Editing an antibody Fv against ribosomal protein bL21

The target is large ribosomal subunit protein bL21 from Candidatus Levybacteria, possibly a single domain of it: MEYAVVKLGGRQYKVSMGSIIEIDRISIKKDEEVILDDVLLWVSDGQVKIGKPILPNIKIKAKVIDHIKGDKIKVAKFKSKVRYRRAMGFRPLFTKLEIKKIEISPSDVKSIKSKKPLAKTK

The starting Fv, with VH and VL each numbered sequentially from its first residue: VH: QVQLVESGPGLVQPSQSLSITCTVSGFSGTDYEDHWVRQSPGKGLEWLGVIWKDGITAYNAAFISRLSITKDNSKSQVFFKMNSLQPNDTAVYYCDRRDRFNPGEDYWGQGTLVTVSA VL: DVLMTQSPLSLPVSLGDQASISCRSSQTLLNLYGNIKLEWYLQKPGQSPKLLIYKVSNRAYGVPDRFSGSGSGTDFTLKISRVEAEDLGVYYCFQDLLNPYTFGGGTKLEIK

Computed backbone of the complex, before any changes:
């Protein structure tokens, strides 16, 4: 069992090979491939790798399979309840991505353990 | 102001190991990647591998069996080691630091020529 | 591996000419946020490579505006609007998205 957690637009998504996720609309055409590179966590068969905050050696290949509009949502109203609700109708825009592959660049585990890695970021 | 300096052996006998030290000074960024690249007449520029600030590495698969990149943050040094050199490993070897948050800031050392005798 | 194919291999010019250099990648270089991880470098004789352009079209610090990059999909172009003597050398495209990161074979810009 292999999965990763990616950060996309302020949200986190748990993904595996073959997952379909819905993210905020992006301007990439249907059927094009894209790379997800903000990987926070990777888990496979008892191995866990945690980013600090990102695992830069892990890339996820995905394919844009559709662009959709979500369900209409009501916007909070303060002025006119009936007219404002109709004027403020909104359908969020999403893109469906199919996860094609989780790739881990080859690494030397020994190089991770040079004396004391610095774990802070400013 | 940022300066990278490669220090290596110059001449290496076949089957021996190559060790190069990249010393970094003047860098003020908060996150970075240190890449190793070589240049030879026959193969041009070849990316060999990278070490990130947190010590994670990634290697070109063609070199992973004989390549190790490590570092010592207290000395601002990155270490490149490659085993089992052959004459076709003759090249100029570069270290290259990239600022992760300022992608237009990319700093290269002067390179060090490594010659593997025939 | 992502193959980066440059053309031409040699580009003779007169000073003041426009120059155009092509690079083609064998795979997409596009990440999720619409960034295309394609860079251009200039290597002058006796020097290390120096970054000119990142993310297809962004000039690195200190690079004159006579350098411009463009492209989409897998086809990319570097243009120099008016070649100066300091622009002579070898230009490389480079992708830093997919391991192994790869350079193009180079385009030598030289005086006719």
């Amino acid at each position: 069992m292999e999965y990763a957690v990616v950060k996309l637009g302020g949200r986190q998504y748990k993904v595996s090979m073959g997952s379909i996720i819905e993210i905020d609309r992006i301007s990439i055409k249907k059927d094009e491939e894209v790379i997800l590179d903000d990987v926070l966590l990777w888990v496979s068969d008892g191995q866990v790798k945690i980013g600090k905050p990102i695992l830069p050696n892990i890339k996820i290949k995905a394919k844009v399979i559709d662009h959709i509009k979500g369900d209409k949502i009501k916007v909070a109203k303060f002025k006119s309840k009936v007219r404002y609700r109709r004027a403020m109708g909104f359908r969020p825009l999403f893109t469906k991505l199919e996860i094609k592959k989780i790739e881990i660049s080859p690494s030397d585990v020994k190089s991770i353990k040079s004396k004391k890695p610095l774990a802070k970021t400013k | 102001q940022v300066q990278l300096v490669e220090s290596g052996p110059g001449l290496v006998q076949p089957s021996q190991s190559l060790s190069i030290t990249c010393t970094v000074s003047g860098f003020s960024g908060t996150d970075y990647e240190d890449h190793w690249v070589r240049q030879s007449p026959g193969k041009g520029l070849e990316w060999l591998g990278v070490i990130w600030k947190d010590g994670i590495t990634a290697y070109n698969a063609a070199f992973i069996s004989r390549l190790s990149i490590t570092k010592d943050n207290s000395k601002s040094q990155v270490f490149f080691k490659m085993n089992s050199l052959q004459p076709n490993d003759t090249a100029v070897y570069y270290c290259d630091r990239r600022d992760r948050f300022n992608p237009g800031e990319d700093y290269w050392g002067q390179g060090t020529l490594v010659t593997v005798s025939a | 591996d992502v193959l980066m194919t440059q053309s031409p291999l040699s580009l003779p010019v007169s000073l003041g000419d426009q120059a155009s250099i092509s690079c083609r990648s064998s795979q997409t270089l596009l990440n999720l946020y619409g960034n295309i991880k394609l860079e251009w470098y200039l290597q002058k004789p006796g020097q290390s490579p120096k970054l000119l352009i990142y993310k297809v079209s962004n000039r690195a610090y200190g690079v004159p505006d006579r350098f411009s990059g463009s492209g989409s999909g897998t086809d990319f172009t570097l243009k120099i609007s008016r070649v100066e003597a300091e622009d002579l050398g070898v230009y490389y495209c480079f992708q830093d998205l997919l391991n192994p990161y790869t350079f193009g074979g180079g385009t030598k810009l030289e005086i006719k």

Every structure and binding outcome here comes from computation, and none has been measured.

Round 1. Upon VH T30->G and VL L30->E, the complex is predicted to form less readily than with the parent sequence, the best design so far. VH T30 has no steady target contact, whereas VL L30, in CDR-L1, packs against target I28 and V34 and forms a backbone hydrogen bond with target I35. The variant cannot be placed reliably on the target. A charge against this hydrophobic patch is a likely cost, although the glycine could also contribute. Neither edit is kept.

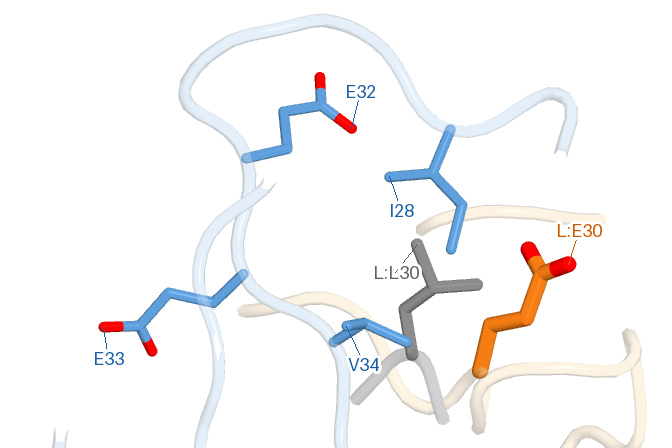
VL L30->E beside target I28, E32, E33 and V34, with the old side chain in gray, the new one in orange and target residues in blue. In every panel, a dashed line is a polar contact in that particular model; the description keeps to bonds found in a majority of the models.

Round 2. The interaction made by the VH W52->Y variant is predicted to lose strength against the parent sequence. W52, in CDR-H2, rests against target P56 and N57, while the tyrosine variant yields no trustworthy complex. A proline ring pairs well with a broad aromatic face, which suggests that the smaller ring covers too little of it. Tryptophan stays.

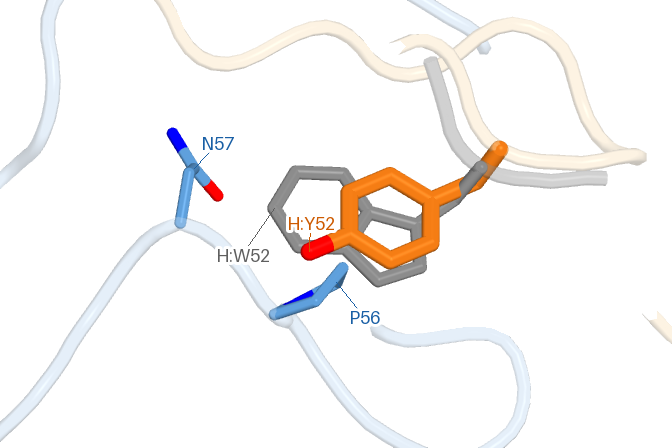
VH W52->Y with target P56 and N57.

Round 3. Relative to the parent sequence, VH A58->S makes the Fv a poorer predicted binder. This CDR-H2 alanine only grazes target N57, S105 and P106, and the serine variant has no dependable binding mode. Such light contacts do not explain the loss, though a polar group may be awkward to accommodate here. The edit is dropped.

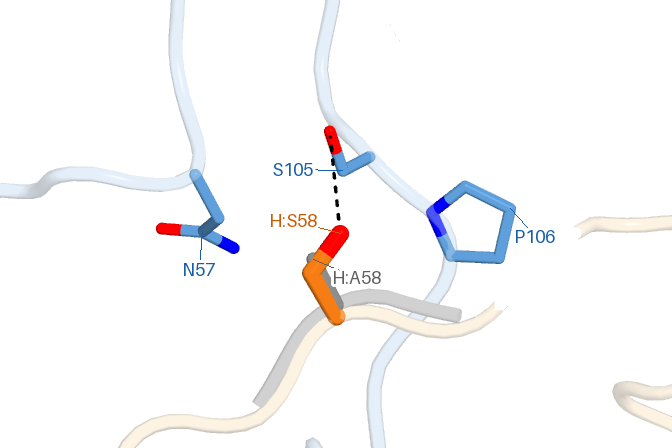
VH A58->S with target N57, S105 and P106.

Round 4. With VL L98->M, the Fv is expected to grip the target about as well as before. The CDR-L3 leucine lies against target K61, and methionine lies against target I35 instead. One sizeable nonpolar side chain apparently substitutes for another, trading one packing partner for the next. The parent sequence keeps leucine.

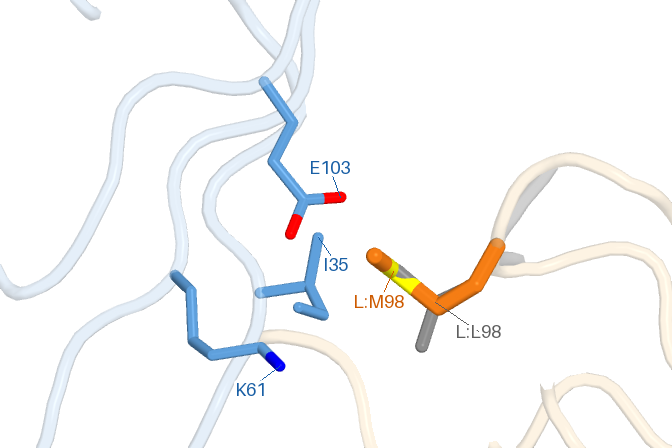
VL L98->M with target I35, K61 and E103.

Round 5. Upon VH T57->V and VH R100->L, the modelled complex forms less readily. T57, in CDR-H2, hydrogen-bonds to target S107 and to the backbone of target D108, while R100, in CDR-H3, just brushes target I54. No reliable pose emerges for the variant. Valine has the shape of threonine without its hydroxyl, so lost hydrogen bonding is a plausible cause, but the effect of removing the arginine cannot be separated from it. Both edits are discarded.

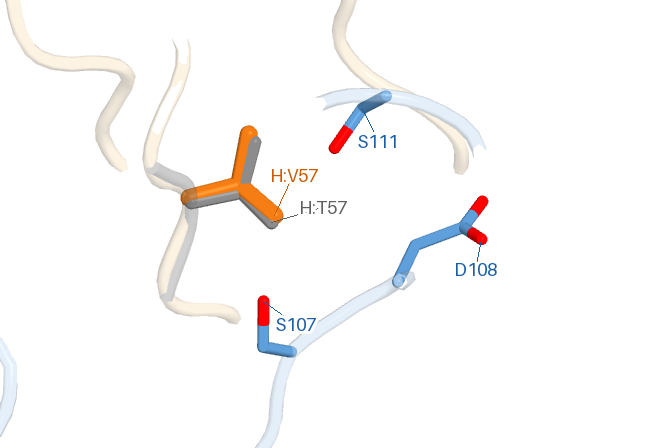
VH T57->V with target S107, D108 and S111, the variant laid onto the earlier design's pose.

Round 6. The interaction made by the VL L98->S variant is computed to be weaker than that of the parent sequence. Leucine packs against target K61, whereas with serine the Fv finds no convincing position on the target. Since methionine is tolerated in round 4, the site seems to need nonpolar bulk more than one exact shape. Leucine remains.

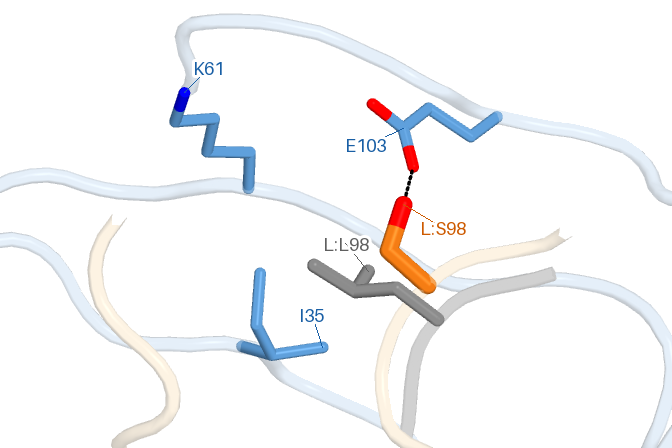
VL L98->S with target I35, K61 and E103.

Round 7. Relative to the parent sequence, VL L32->I and VL Y33->K make the Fv a far better predicted binder. Both lie in CDR-L1. L32 packs against target L8, I23 and L36; isoleucine keeps L8 and L36, exchanges I23 for V34, and preserves the backbone hydrogen bond with target I35. At VL 33, the tyrosine's hydrogen bond to the backbone of target K7 gives way to a salt bridge from lysine to target D38. Isoleucine favors an extended backbone and may suit pairing with the target strand, while lysine complements the nearby acid. Either or both could account for the gain, and both enter the parent sequence.

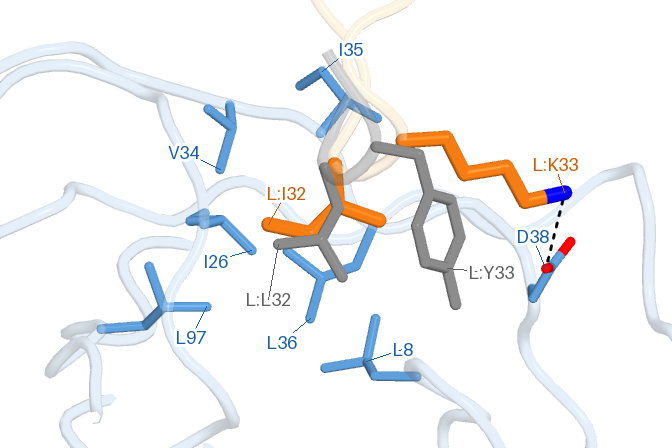
VL L32->I and Y33->K with target L8, I26, V34, I35, L36 and D38.

Round 8. With VL L97->I, the Fv is predicted to grip the target better. This CDR-L3 position packs against target I35 before and after the edit, and the isoleucine adds a hydrogen bond from its backbone to target K59. Because the side chain cannot make that bond itself, its different branching probably adjusts how the loop sits. The edit is carried forward.

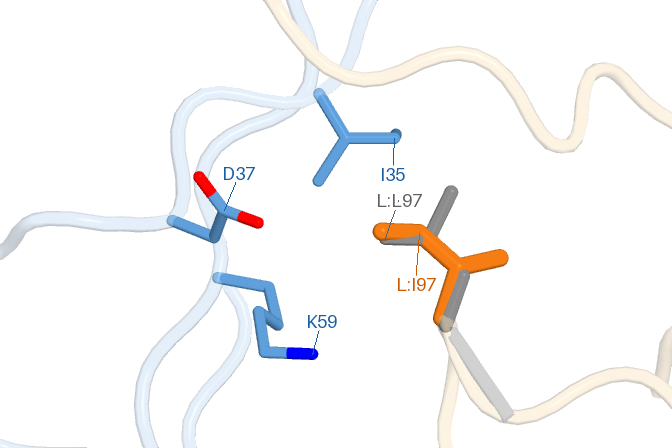
VL L97->I with target I35, D37 and K59.

Round 9. Upon VH W52->H and VH Y59->R, the complex is expected to form less readily. Histidine makes no steady contact where tryptophan covers target P56 and N57. Y59, also in CDR-H2, has a backbone hydrogen bond with target P106, packs against target S107 and D108, and hydrogen-bonds to D108; arginine merely skims D108 despite its opposite charge. Elsewhere, VH I56 leaves target N57, VL I97 loses its bond to target K59, and VL L98 shifts from target K61 to K59. The result agrees with a need for a large ring at VH 52, as in round 2, though the arginine may share responsibility. The parent sequence is unchanged.

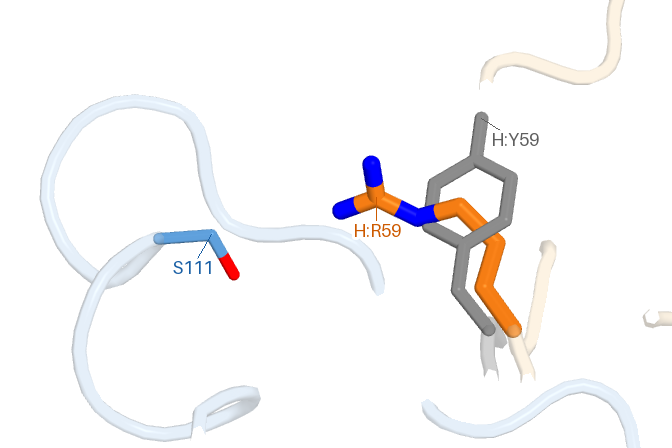
VH Y59->R with target S111, the old binder laid onto the new pose.

Round 10. The interaction made by the VH D54->Y and VH Y59->L variant keeps about the predicted strength of the parent sequence. VH 54, in CDR-H2, has only a glancing contact with target K52 as either residue. Leucine at VH 59 retains the backbone bond with target P106 and the packing against target S107 and D108. The hydrogen bond to D108 disappears, as does the contact of VH I56 with target P56. Unless the edits offset each other, packing and backbone pairing matter more here than the tyrosine hydroxyl. Neither edit is adopted.

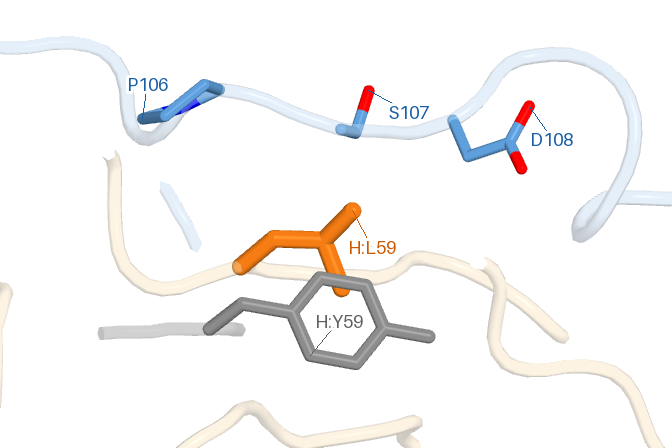
VH Y59->L with target P106, S107 and D108.

Round 11. Relative to the parent sequence, VH D31->S gives a roughly equivalent binder in the predictions. Neither residue at this CDR-H1 position makes steady contact with the target, which presumably explains why removing the charge matters so little. Aspartate stays.

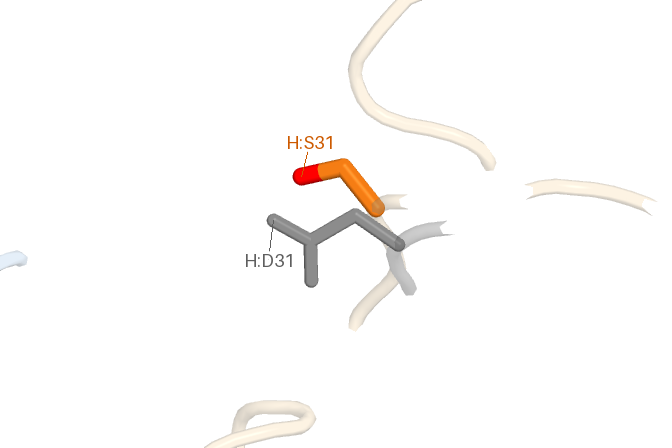
VH D31->S, with no target residue close enough to be drawn.

Round 12. With VL Y101->F, the modelled grip on the target is about the same. The CDR-L3 tyrosine is only marginally in touch with target K59, and phenylalanine has no steady contact. The hydroxyl therefore seems to contribute little. The parent sequence retains tyrosine.

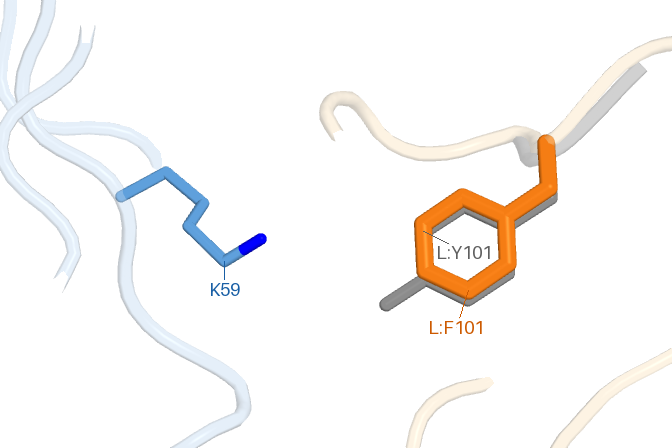
VL Y101->F with target K59.

Round 13. Upon VL T28->D and VL L30->V, the complex is predicted to form less readily. T28, in CDR-L1, hydrogen-bonds to the backbone of target E33 and packs against target E33 and I35. Aspartate gives up these contacts and brings a negative charge close to target E32. Valine keeps the leucine's packing on target I28 and V34 and its backbone bond with target I35. Meanwhile VL I32 gains contact with target I23, and VL I97 loses its bond to target K59. The contacts point toward the aspartate, although the smaller valine is not tested alone. Both edits are set aside.

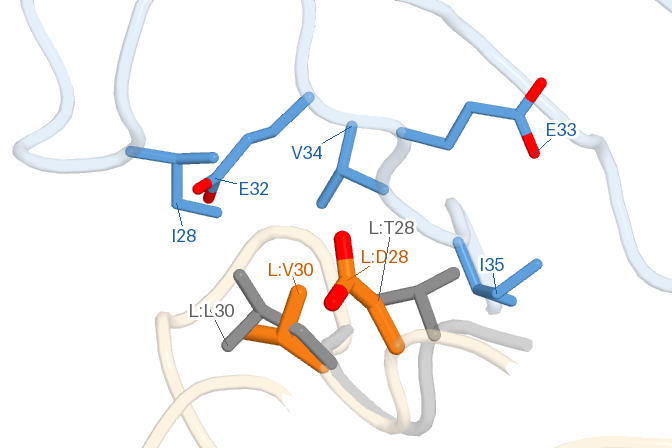
VL T28->D and L30->V with target I28, E32, E33, V34 and I35.

Round 14. The interaction made by the VH A58->N and VL K33->A variant loses predicted strength against the parent sequence. Asparagine turns the alanine's faint contacts into packing on target N57 and a hydrogen bond to target S105, but VH W52 and I56 both lose contact with N57. Alanine at VL 33 cannot form the salt bridge with target D38, and the bond from VL I97 to target K59 also goes. The missing charge pair may be responsible, as may a larger polar residue at VH 58 displacing its neighbors. Neither edit is retained.

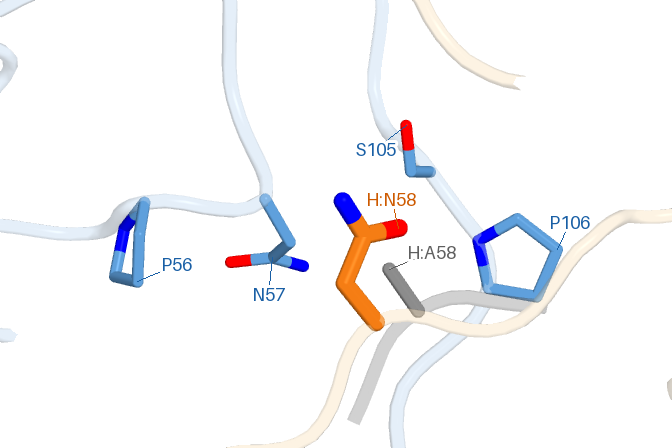
VH A58->N with target P56, N57, S105 and P106.

Round 15. Relative to the parent sequence, VL N99->G and VL P100->I make the Fv a better predicted binder. In CDR-L3, N99 packs against and hydrogen-bonds to target S105, while P100 has no steady contact. After the edits, glycine lightly touches target K59 and isoleucine lightly touches target S105. The neighboring VL L98 gains packing on target K59 and E103, although VH Y59 loses its contacts with target D108 and VL I97 its bond to target K59. Adding glycine and removing proline both free the backbone, which may let the loop seat L98 more fully. The edits are carried forward together, their separate effects unknown.

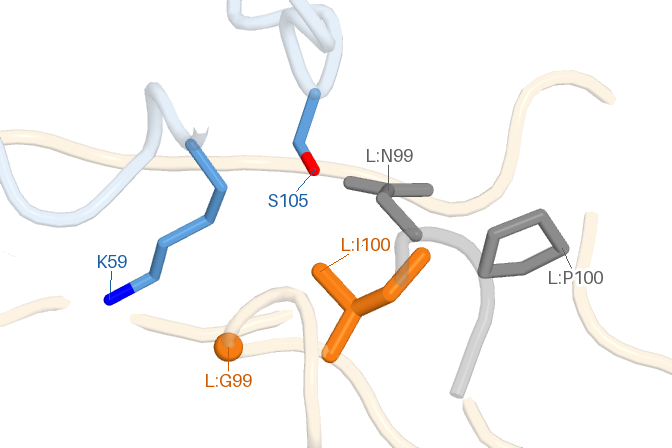
VL N99->G and P100->I with target K59 and S105, the old binder laid onto the new pose.

The best design overall carries VL L32->I, Y33->K, L97->I, N99->G and P100->I, with VH unchanged. It is predicted to bind far better than the starting Fv, and its interface is modelled with confidence.

Its sequence is: VH: QVQLVESGPGLVQPSQSLSITCTVSGFSGTDYEDHWVRQSPGKGLEWLGVIWKDGITAYNAAFISRLSITKDNSKSQVFFKMNSLQPNDTAVYYCDRRDRFNPGEDYWGQGTLVTVSA VL: DVLMTQSPLSLPVSLGDQASISCRSSQTLLNIKGNIKLEWYLQKPGQSPKLLIYKVSNRAYGVPDRFSGSGSGTDFTLKISRVEAEDLGVYYCFQDILGIYTFGGGTKLEIK

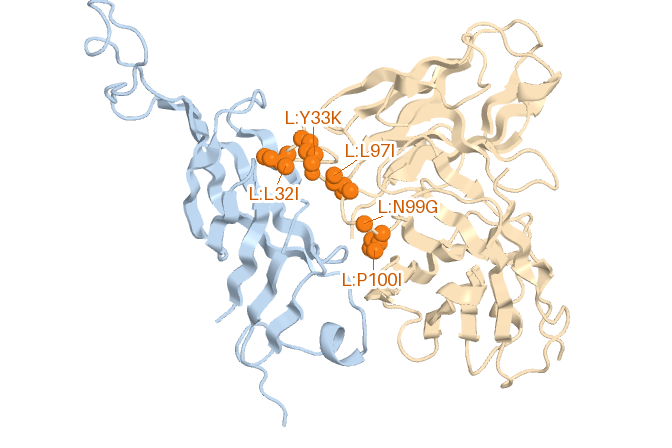
The whole final complex, with the target in pale blue, the binder in pale orange and the side chains that differ from the start as orange spheres.

For this target, the predictions favor a CDR-L1 that pairs with the backbone of target I35 through VL L30 and I32, while their nonpolar side chains cover target L8, I26, I28, V34 and L36. Polar partners surround this core: VL T28 bonds to the backbone of target E33, VL Q27 to target K61 and VL N31 to target D37, and the positive VL K33 meets target D38. In CDR-L3, they favor isoleucine at VL 97 against target I35, a sizeable nonpolar residue at VL 98 against target I35, K59 and E103, and glycine followed by isoleucine at VL 99 and 100.

On VH, the predictions favor tryptophan at 52 beside I56, over target P56 and N57, and a small alanine at 58 against target S105. Tyrosine or leucine at VH 59 can pack against target S107 while pairing with the backbone of target P106, with framework VH I64 alongside. They disfavor smaller rings at VH 52, polar residues at VH 58 and serine at VL 98. On the less certain evidence of paired edits, they also argue against acidic residues at VL 28 or 30, removal of the lysine at VL 33, arginine at VH 59, and replacing VH T57 and R100 with nonpolar residues.